A helical minibinder against a BACK domain-containing protein

The target, from Rhizophagus irregularis: MNRYIYSGIISVENNEISLIIDVIISADELELLELYQQLEEVLLWNILEWKTKDIVKILQCDNFVNLHKVEIDLLCNNPEVIFESDDFLKMEETKLVQFLRCDYLKLEEIKIWEYLIKWESKIPIPY

The starting binder, 69 residues long: MKLERLKRLFEKFERFNGRVFAYYEAYLESGNPEAYRRFKGISEIREALYYRFLRYVFEEELEELLEEQ

The predicted pose of the binder on its target:
Amino acid sequence: MNRYIYSGIISVENNEISLIIDVIISADELELLELYQQLEEVLLWNILEWKTKDIVKILQCDNFVNLHKVEIDLLCNNPEVIFESDDFLKMEETKLVQFLRCDYLKLEEIKIWEYLIKWESKIPIPY
Amino acid sequence: MKLERLKRLFEKFERFNGRVFAYYEAYLESGNPEAYRRFKGISEIREALYYRFLRYVFEEELEELLEEQ
Repeated sequence: MNRYIYSGIISVENNEISLIIDVIISADELELLELYQQLEEVLLWNILEWKTKDIVKILQCDNFVNLHKVEIDLLCNNPEVIFESDDFLKMEETKLVQFLRCDYLKLEEIKIWEYLIKWESKIPIPY
Repeated sequence: MKLERLKRLFEKFERFNGRVFAYYEAYLESGNPEAYRRFKGISEIREALYYRFLRYVFEEELEELLEEQ
């Protein structure tokens, strides 16, 4: 059996990952624990199929501890995926710090600095 | 050369540090709480980068010492 649960709430074979991400965010806000756990399992099993925009969207949410662990590990092993995307420039500072504190980030130090100078230079100083 | 790479990293750190101070100066001039929020956030990023820089320097020096033996 694929990811279809006996209740029939969500079918993996018929849904895009981006739609499932929107639904799990709503399930978290509405405290629908069983739906959340079913969707979390689907998302974890399909982590390699996520789009960069969806990775950033979940990273910016506060409550997805298990998804965050897997996302951070994926990004630390392939950091160019996020740093070269338009979505990188939209990351909040606190989430970016979590990423930078990854001890095994696979990127040359000079490149990390170059990306962060680019990220910071896009944000105007509020006078 | 390792010295040249360290110089380039330090130059980038100095540019970033300059931006941190620019946010603080904007707050002092305007009282804008968004400038202060930005200052705090980017200061945390600067500290994370500084820690990574120190690790990089330490690892390079240790590697050189081991090679000389």

The site is a largely helical stretch of the target from E92 to Y127. It mixes nonpolar side chains, such as L100, W113 and W119, with acidic ones, such as E93, E109 and E120. All structures and effects on binding here are computational predictions, not measurements. Each mutant is built from the baseline, the best design so far, and compared with it. The first baseline is the starting binder, whose two helices have no reliable placement on the target.

1. A26->W/E34->F is computed to be flat for binding. Each binder helix gains an aromatic side chain, but the placement remains uncertain, so neither ring can be assigned a partner.

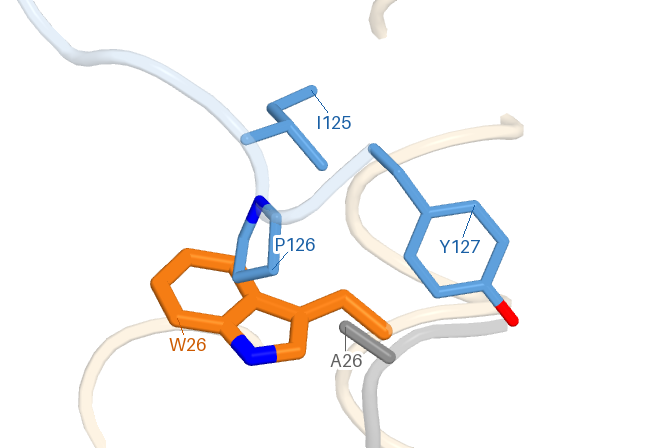
A26->W beside target I125, P126 and Y127, with the old side chain gray, the new one orange and target residues blue. Dashes in these pictures mark polar contacts in a single prediction; the description keeps to bonds found in a majority of the models.

2. L9->I/Y50->N does essentially nothing to predicted binding. A leucine in the first helix gives way to its isomer, and a ring in the second to a small amide. The binder still does not settle.

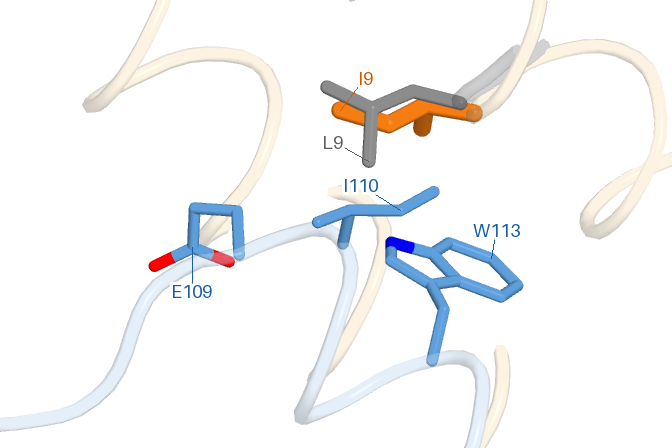
L9->I with target E109, I110 and W113.

3. The R5->D form is predicted to perform on a par with the baseline. The charge near the start of the first helix is reversed, but D5 makes no lasting contact with the target.

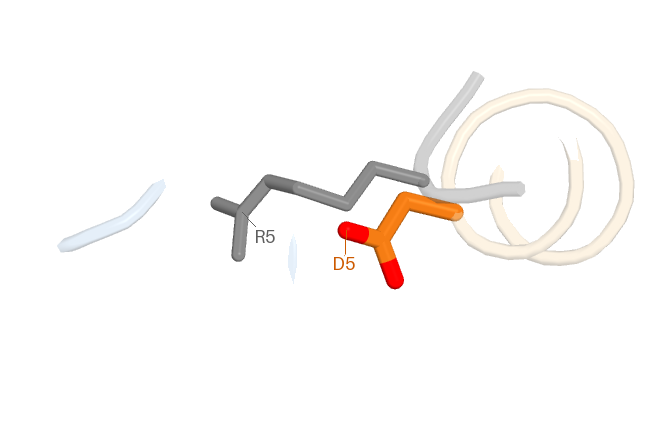
R5->D, with no target residue near enough to draw.

4. K12->F/R52->Y is modelled as a weaker binder than the baseline. Each helix trades a positive charge for a ring. That might suit an acidic surface poorly, but no dependable contacts are available to test the idea.

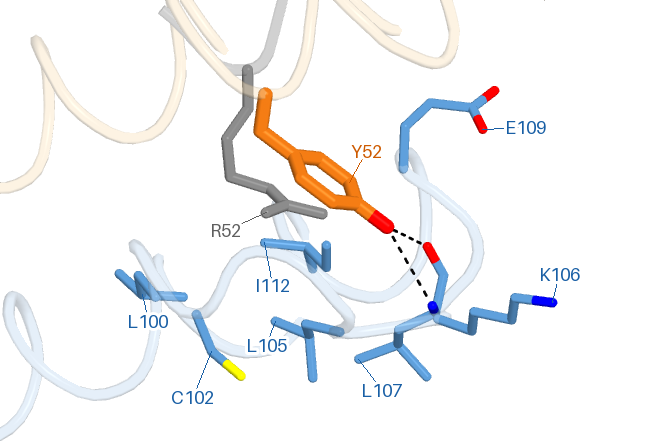
R52->Y with target residues including L100, C102 and E109.

5. It seems from the prediction that R19->V/I45->H binds less strongly than the baseline. The first helix loses a charge and the second gains a polar ring. With the placement unresolved, the loss cannot be traced to either mutation.

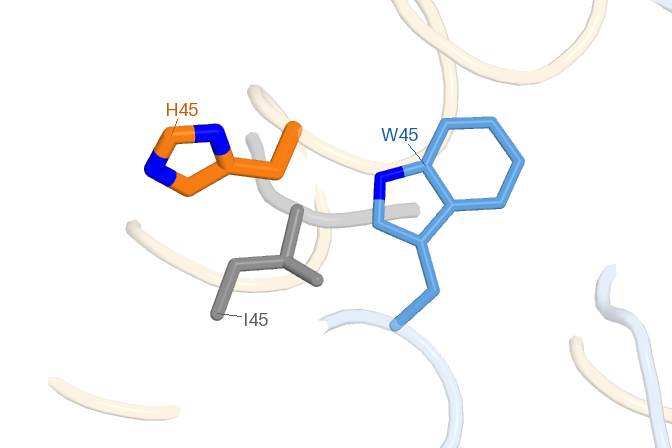
I45->H near target W45, with the old binder laid onto the new pose.

6. The I45->N mutant is expected to bind more weakly than the baseline. Its placement is also uncertain, but this time position 45 changes alone. Since asparagine is more polar than isoleucine and less comfortable in a helix, either property could be responsible.

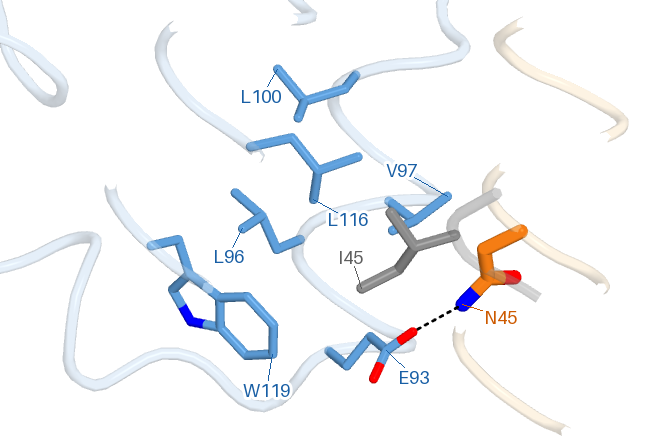
I45->N with target residues including E93, V97 and W119.

7. Y23->F/R37->K computes as neutral for binding. Both mutations are conservative, removing a hydroxyl in the first helix and keeping a positive charge in the second. No definite interface emerges.

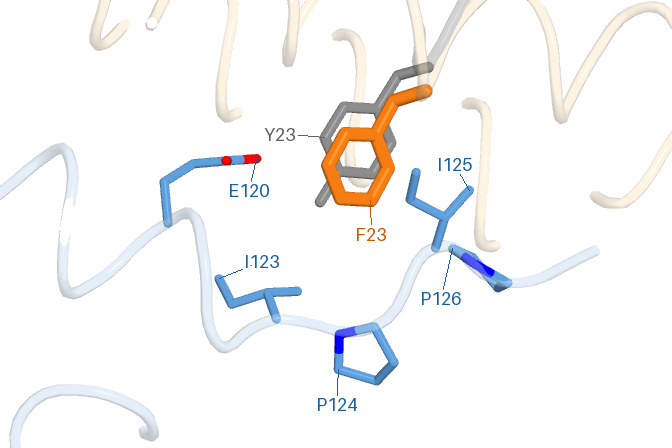
Y23->F with target E120 and I123 to P126.

8. E29->S/F53->L leaves predicted binding about where it was. In the first helix, S29 finds no consistent partner, while in the second, L53 only grazes target W113. The starting binder remains the baseline.

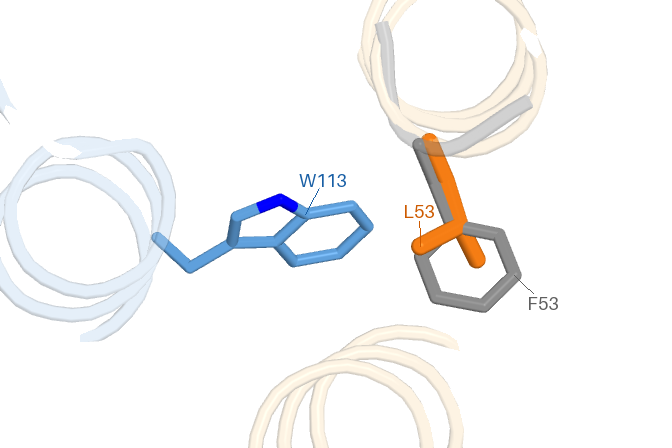
F53->L with target W113.

9. Against the target, the A26->I form is predicted to outperform the baseline. Late in the first helix, I26 rests against target Y127, where the alanine had no defined position. A branched hydrocarbon meeting an aromatic ring plausibly helps seat the binder. Bulk alone may not suffice, since tryptophan brought no gain here in mutant 1, although it was paired with another mutation. A26->I is carried forward.

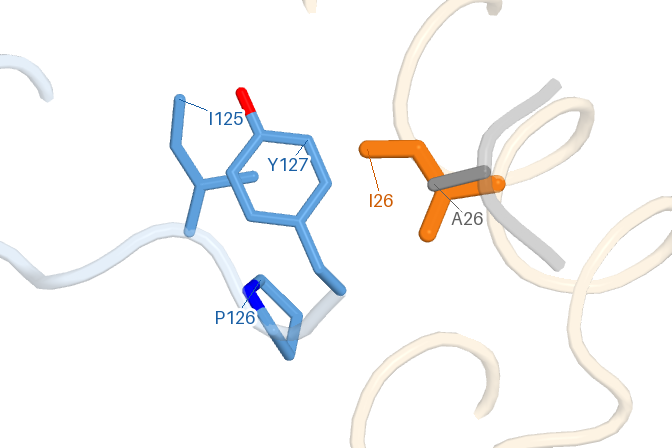
A26->I with target I125, P126 and Y127.

10. K12->I/Y23->F is modelled as a far stronger binder than the baseline. In the first helix, K12 lay across target I110, W113, E114 and I117, whereas I12 concentrates on W113 and I117. Y23 touched target P126 and hydrogen-bonded to E120; F23 gives up that bond and lies against I123 and P126. Binder F16 also reaches target W119, while binder L9, N32 and I42 lose contacts with target E109, P126 and W119, respectively.

Both mutations remove polar groups beside nonpolar surface, a likely source of the gain. Y23->F also appeared in the neutral mutant 7, but that different background cannot apportion the credit. Both are carried forward.

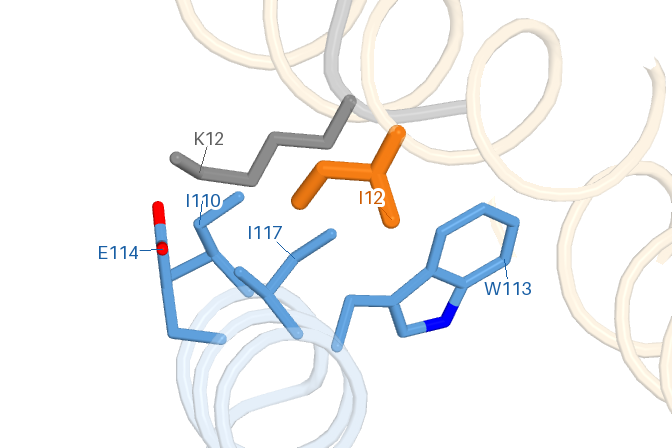
K12->I with target I110, W113, E114 and I117.

11. A48->V/R55->K appears to bind about as strongly as the baseline in the model. In the second helix, A48 only brushed target L100, while V48 meets V97, L100 and R101. K55 keeps the arginine's salt bridge to target D103 and adds a hydrogen bond to its backbone. The extra contact brings no evident benefit, and neither mutation is kept.

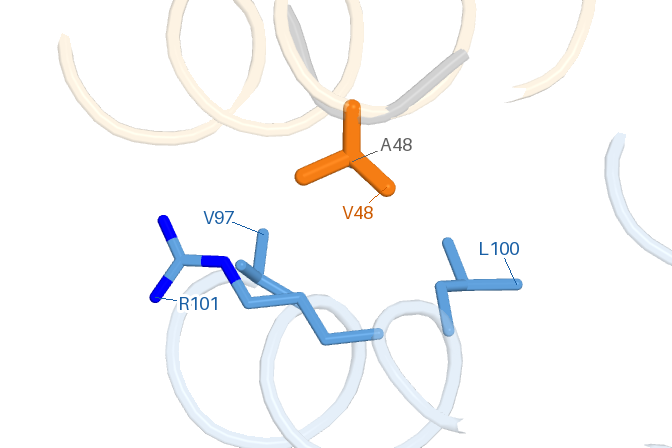
A48->V with target V97, L100 and R101.

12. F10->W/R19->K is expected to bind as well as the baseline. Neither ring at position 10 engages the target steadily. Further along the first helix, K19 reproduces the arginine's packing and salt bridge with target E120, so either positive side chain seems to serve.

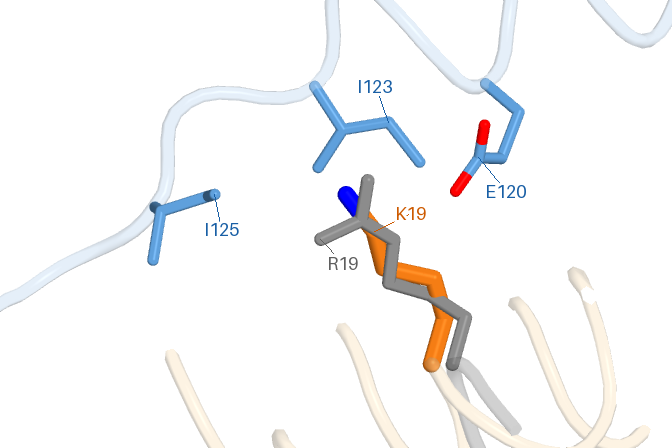
R19->K with target E120, I123 and I125.

13. A35->L/I45->M is computed to be negative for binding. In the second helix, L35 turns a glancing contact with target P126 into real packing. M45 keeps the isoleucine's partners, target E93, V97 and W119, and adds L96 and L100. These contacts do not explain the decline, and either mutation may cause it. Still, histidine, asparagine and methionine at position 45 all accompany losses, suggesting a preference for a compact, branched hydrocarbon.

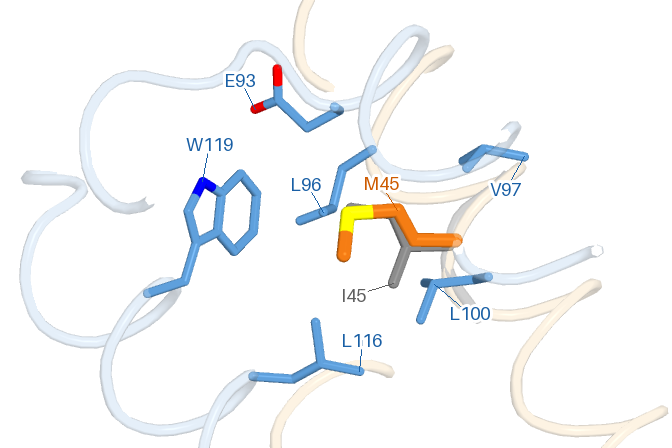
I45->M with target residues including L96, V97, L100 and W119.

14. R38->Q/R52->G reduces predicted binding sharply. Both arginines anchored the second helix. R38 lay against target I123 and formed a salt bridge with E93; R52 paired with target E109 and hydrogen-bonded to the backbone of L100 and C102. The mutant docks differently, with Q38 at target G8 and S11, and G52 skimming target L30 and L32. Losing these anchors probably frees the binder from the site, and glycine may also loosen the helix, though the two mutations are not separated.

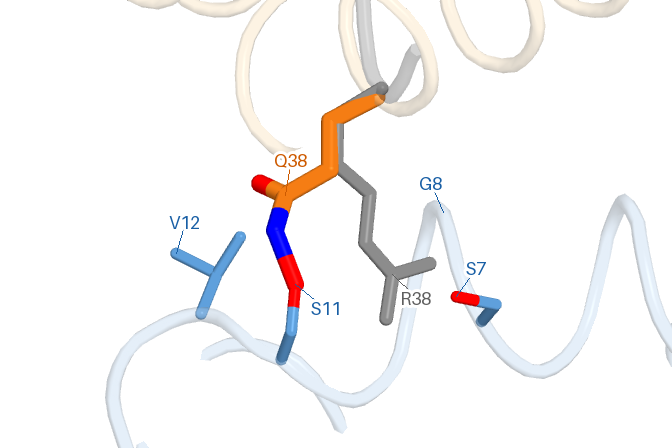
R38->Q near target S7, G8, S11 and V12, with the old binder laid onto the new pose.

15. The Y56->R form is predicted to fare worse than the baseline. Late in the second helix, both side chains lie against target E109, but the arginine forms no salt bridge. Binder F16 loses target W119, while binder I42 gains target I123. The ring may support better packing, and a nearby acid evidently does not guarantee an ion pair.

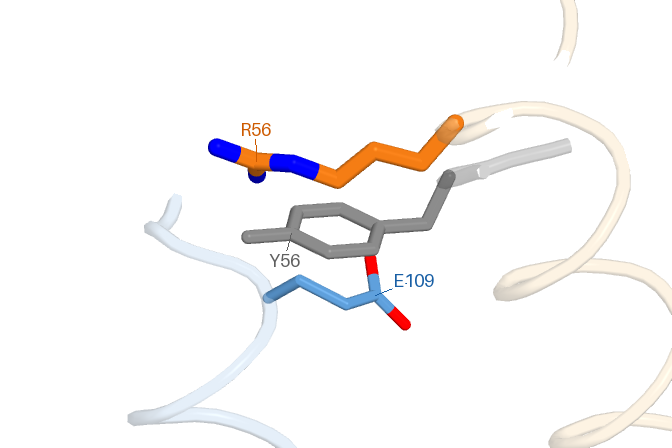
Y56->R with target E109.

16. R5->D/L9->M is modelled as a stronger binder than the baseline. In the first helix, M9 keeps the leucine's contacts with target I110 and W113 and extends to E109. R5 had no stable partner; D5 touches target I110 but sits near the like charge of E108. Binder R8 gains packing against target E114. The longer, flexible methionine may fit this edge better, but R5->D was tested alone only on the starting binder, so its share is unknown. Both are carried forward.

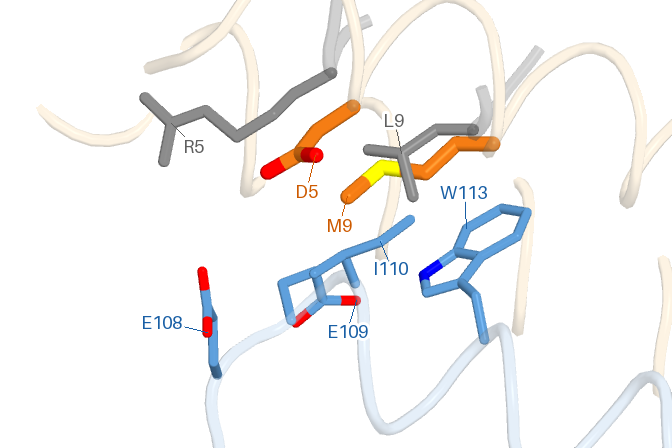
R5->D/L9->M with target E108, E109, I110 and W113.

17. R19->K/E64->A appears, by prediction, to bind about as strongly as the baseline. K19 preserves the salt bridge and backbone hydrogen bond to target E120 and also touches I125. Position 64, near the end of the second helix, has no regular partner before or after. Binder R15 gains packing on target E120, while binder N32 loses its hydrogen bond to the Y127 backbone. The baseline stands.

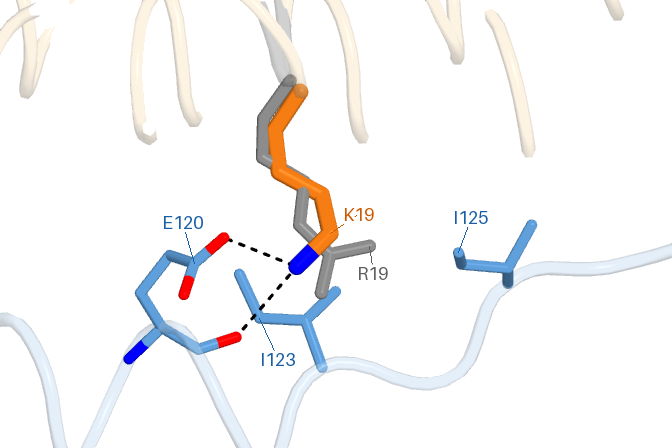
R19->K with target E120, I123 and I125.

The best design is mutant 16, carrying R5->D/L9->M/K12->I/Y23->F/A26->I. It is predicted to bind far better than the starting binder, through a confidently modelled interface.

Its sequence: MKLEDLKRMFEIFERFNGRVFAFYEIYLESGNPEAYRRFKGISEIREALYYRFLRYVFEEELEELLEEQ

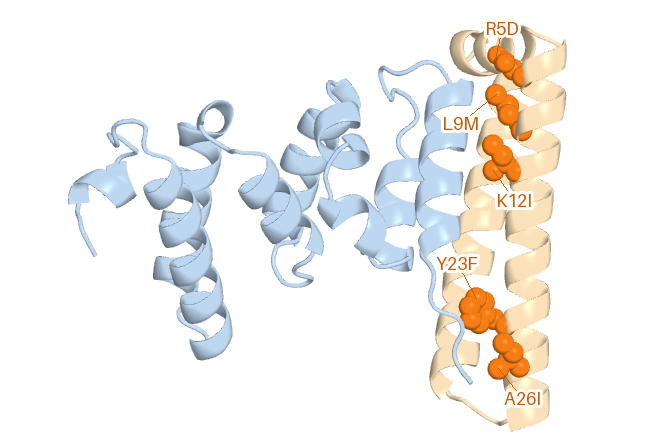
The final complex, with the target pale blue, the binder pale orange and side chains that differ from the start as orange spheres.

The predictions favor a nonpolar core on both binder helices. On the first, M9 and I12 cover target W113 and its neighbors, F16 meets L116 and W119, and F23 lies against I123, I125 and P126. Isoleucine is favored at binder position 26, although its contact with target Y127 does not persist in the final model. On the second helix, I45 fits against target V97 and W119, L49 and F53 meet W113, and Y56 offers a ring to E109.

Around this core, the models favor positive side chains facing the target's acids: binder R8 at E114, R15 and R19 at E120, R37 at E92 and E93, R38 at E93, and R52 at E109. Lysine does about as well at position 19. The predictions argue against a polar residue at binder position 45, arginine at 56, and removing R38 and R52 together. They also give no reason to enlarge side chains merely to touch more of the target.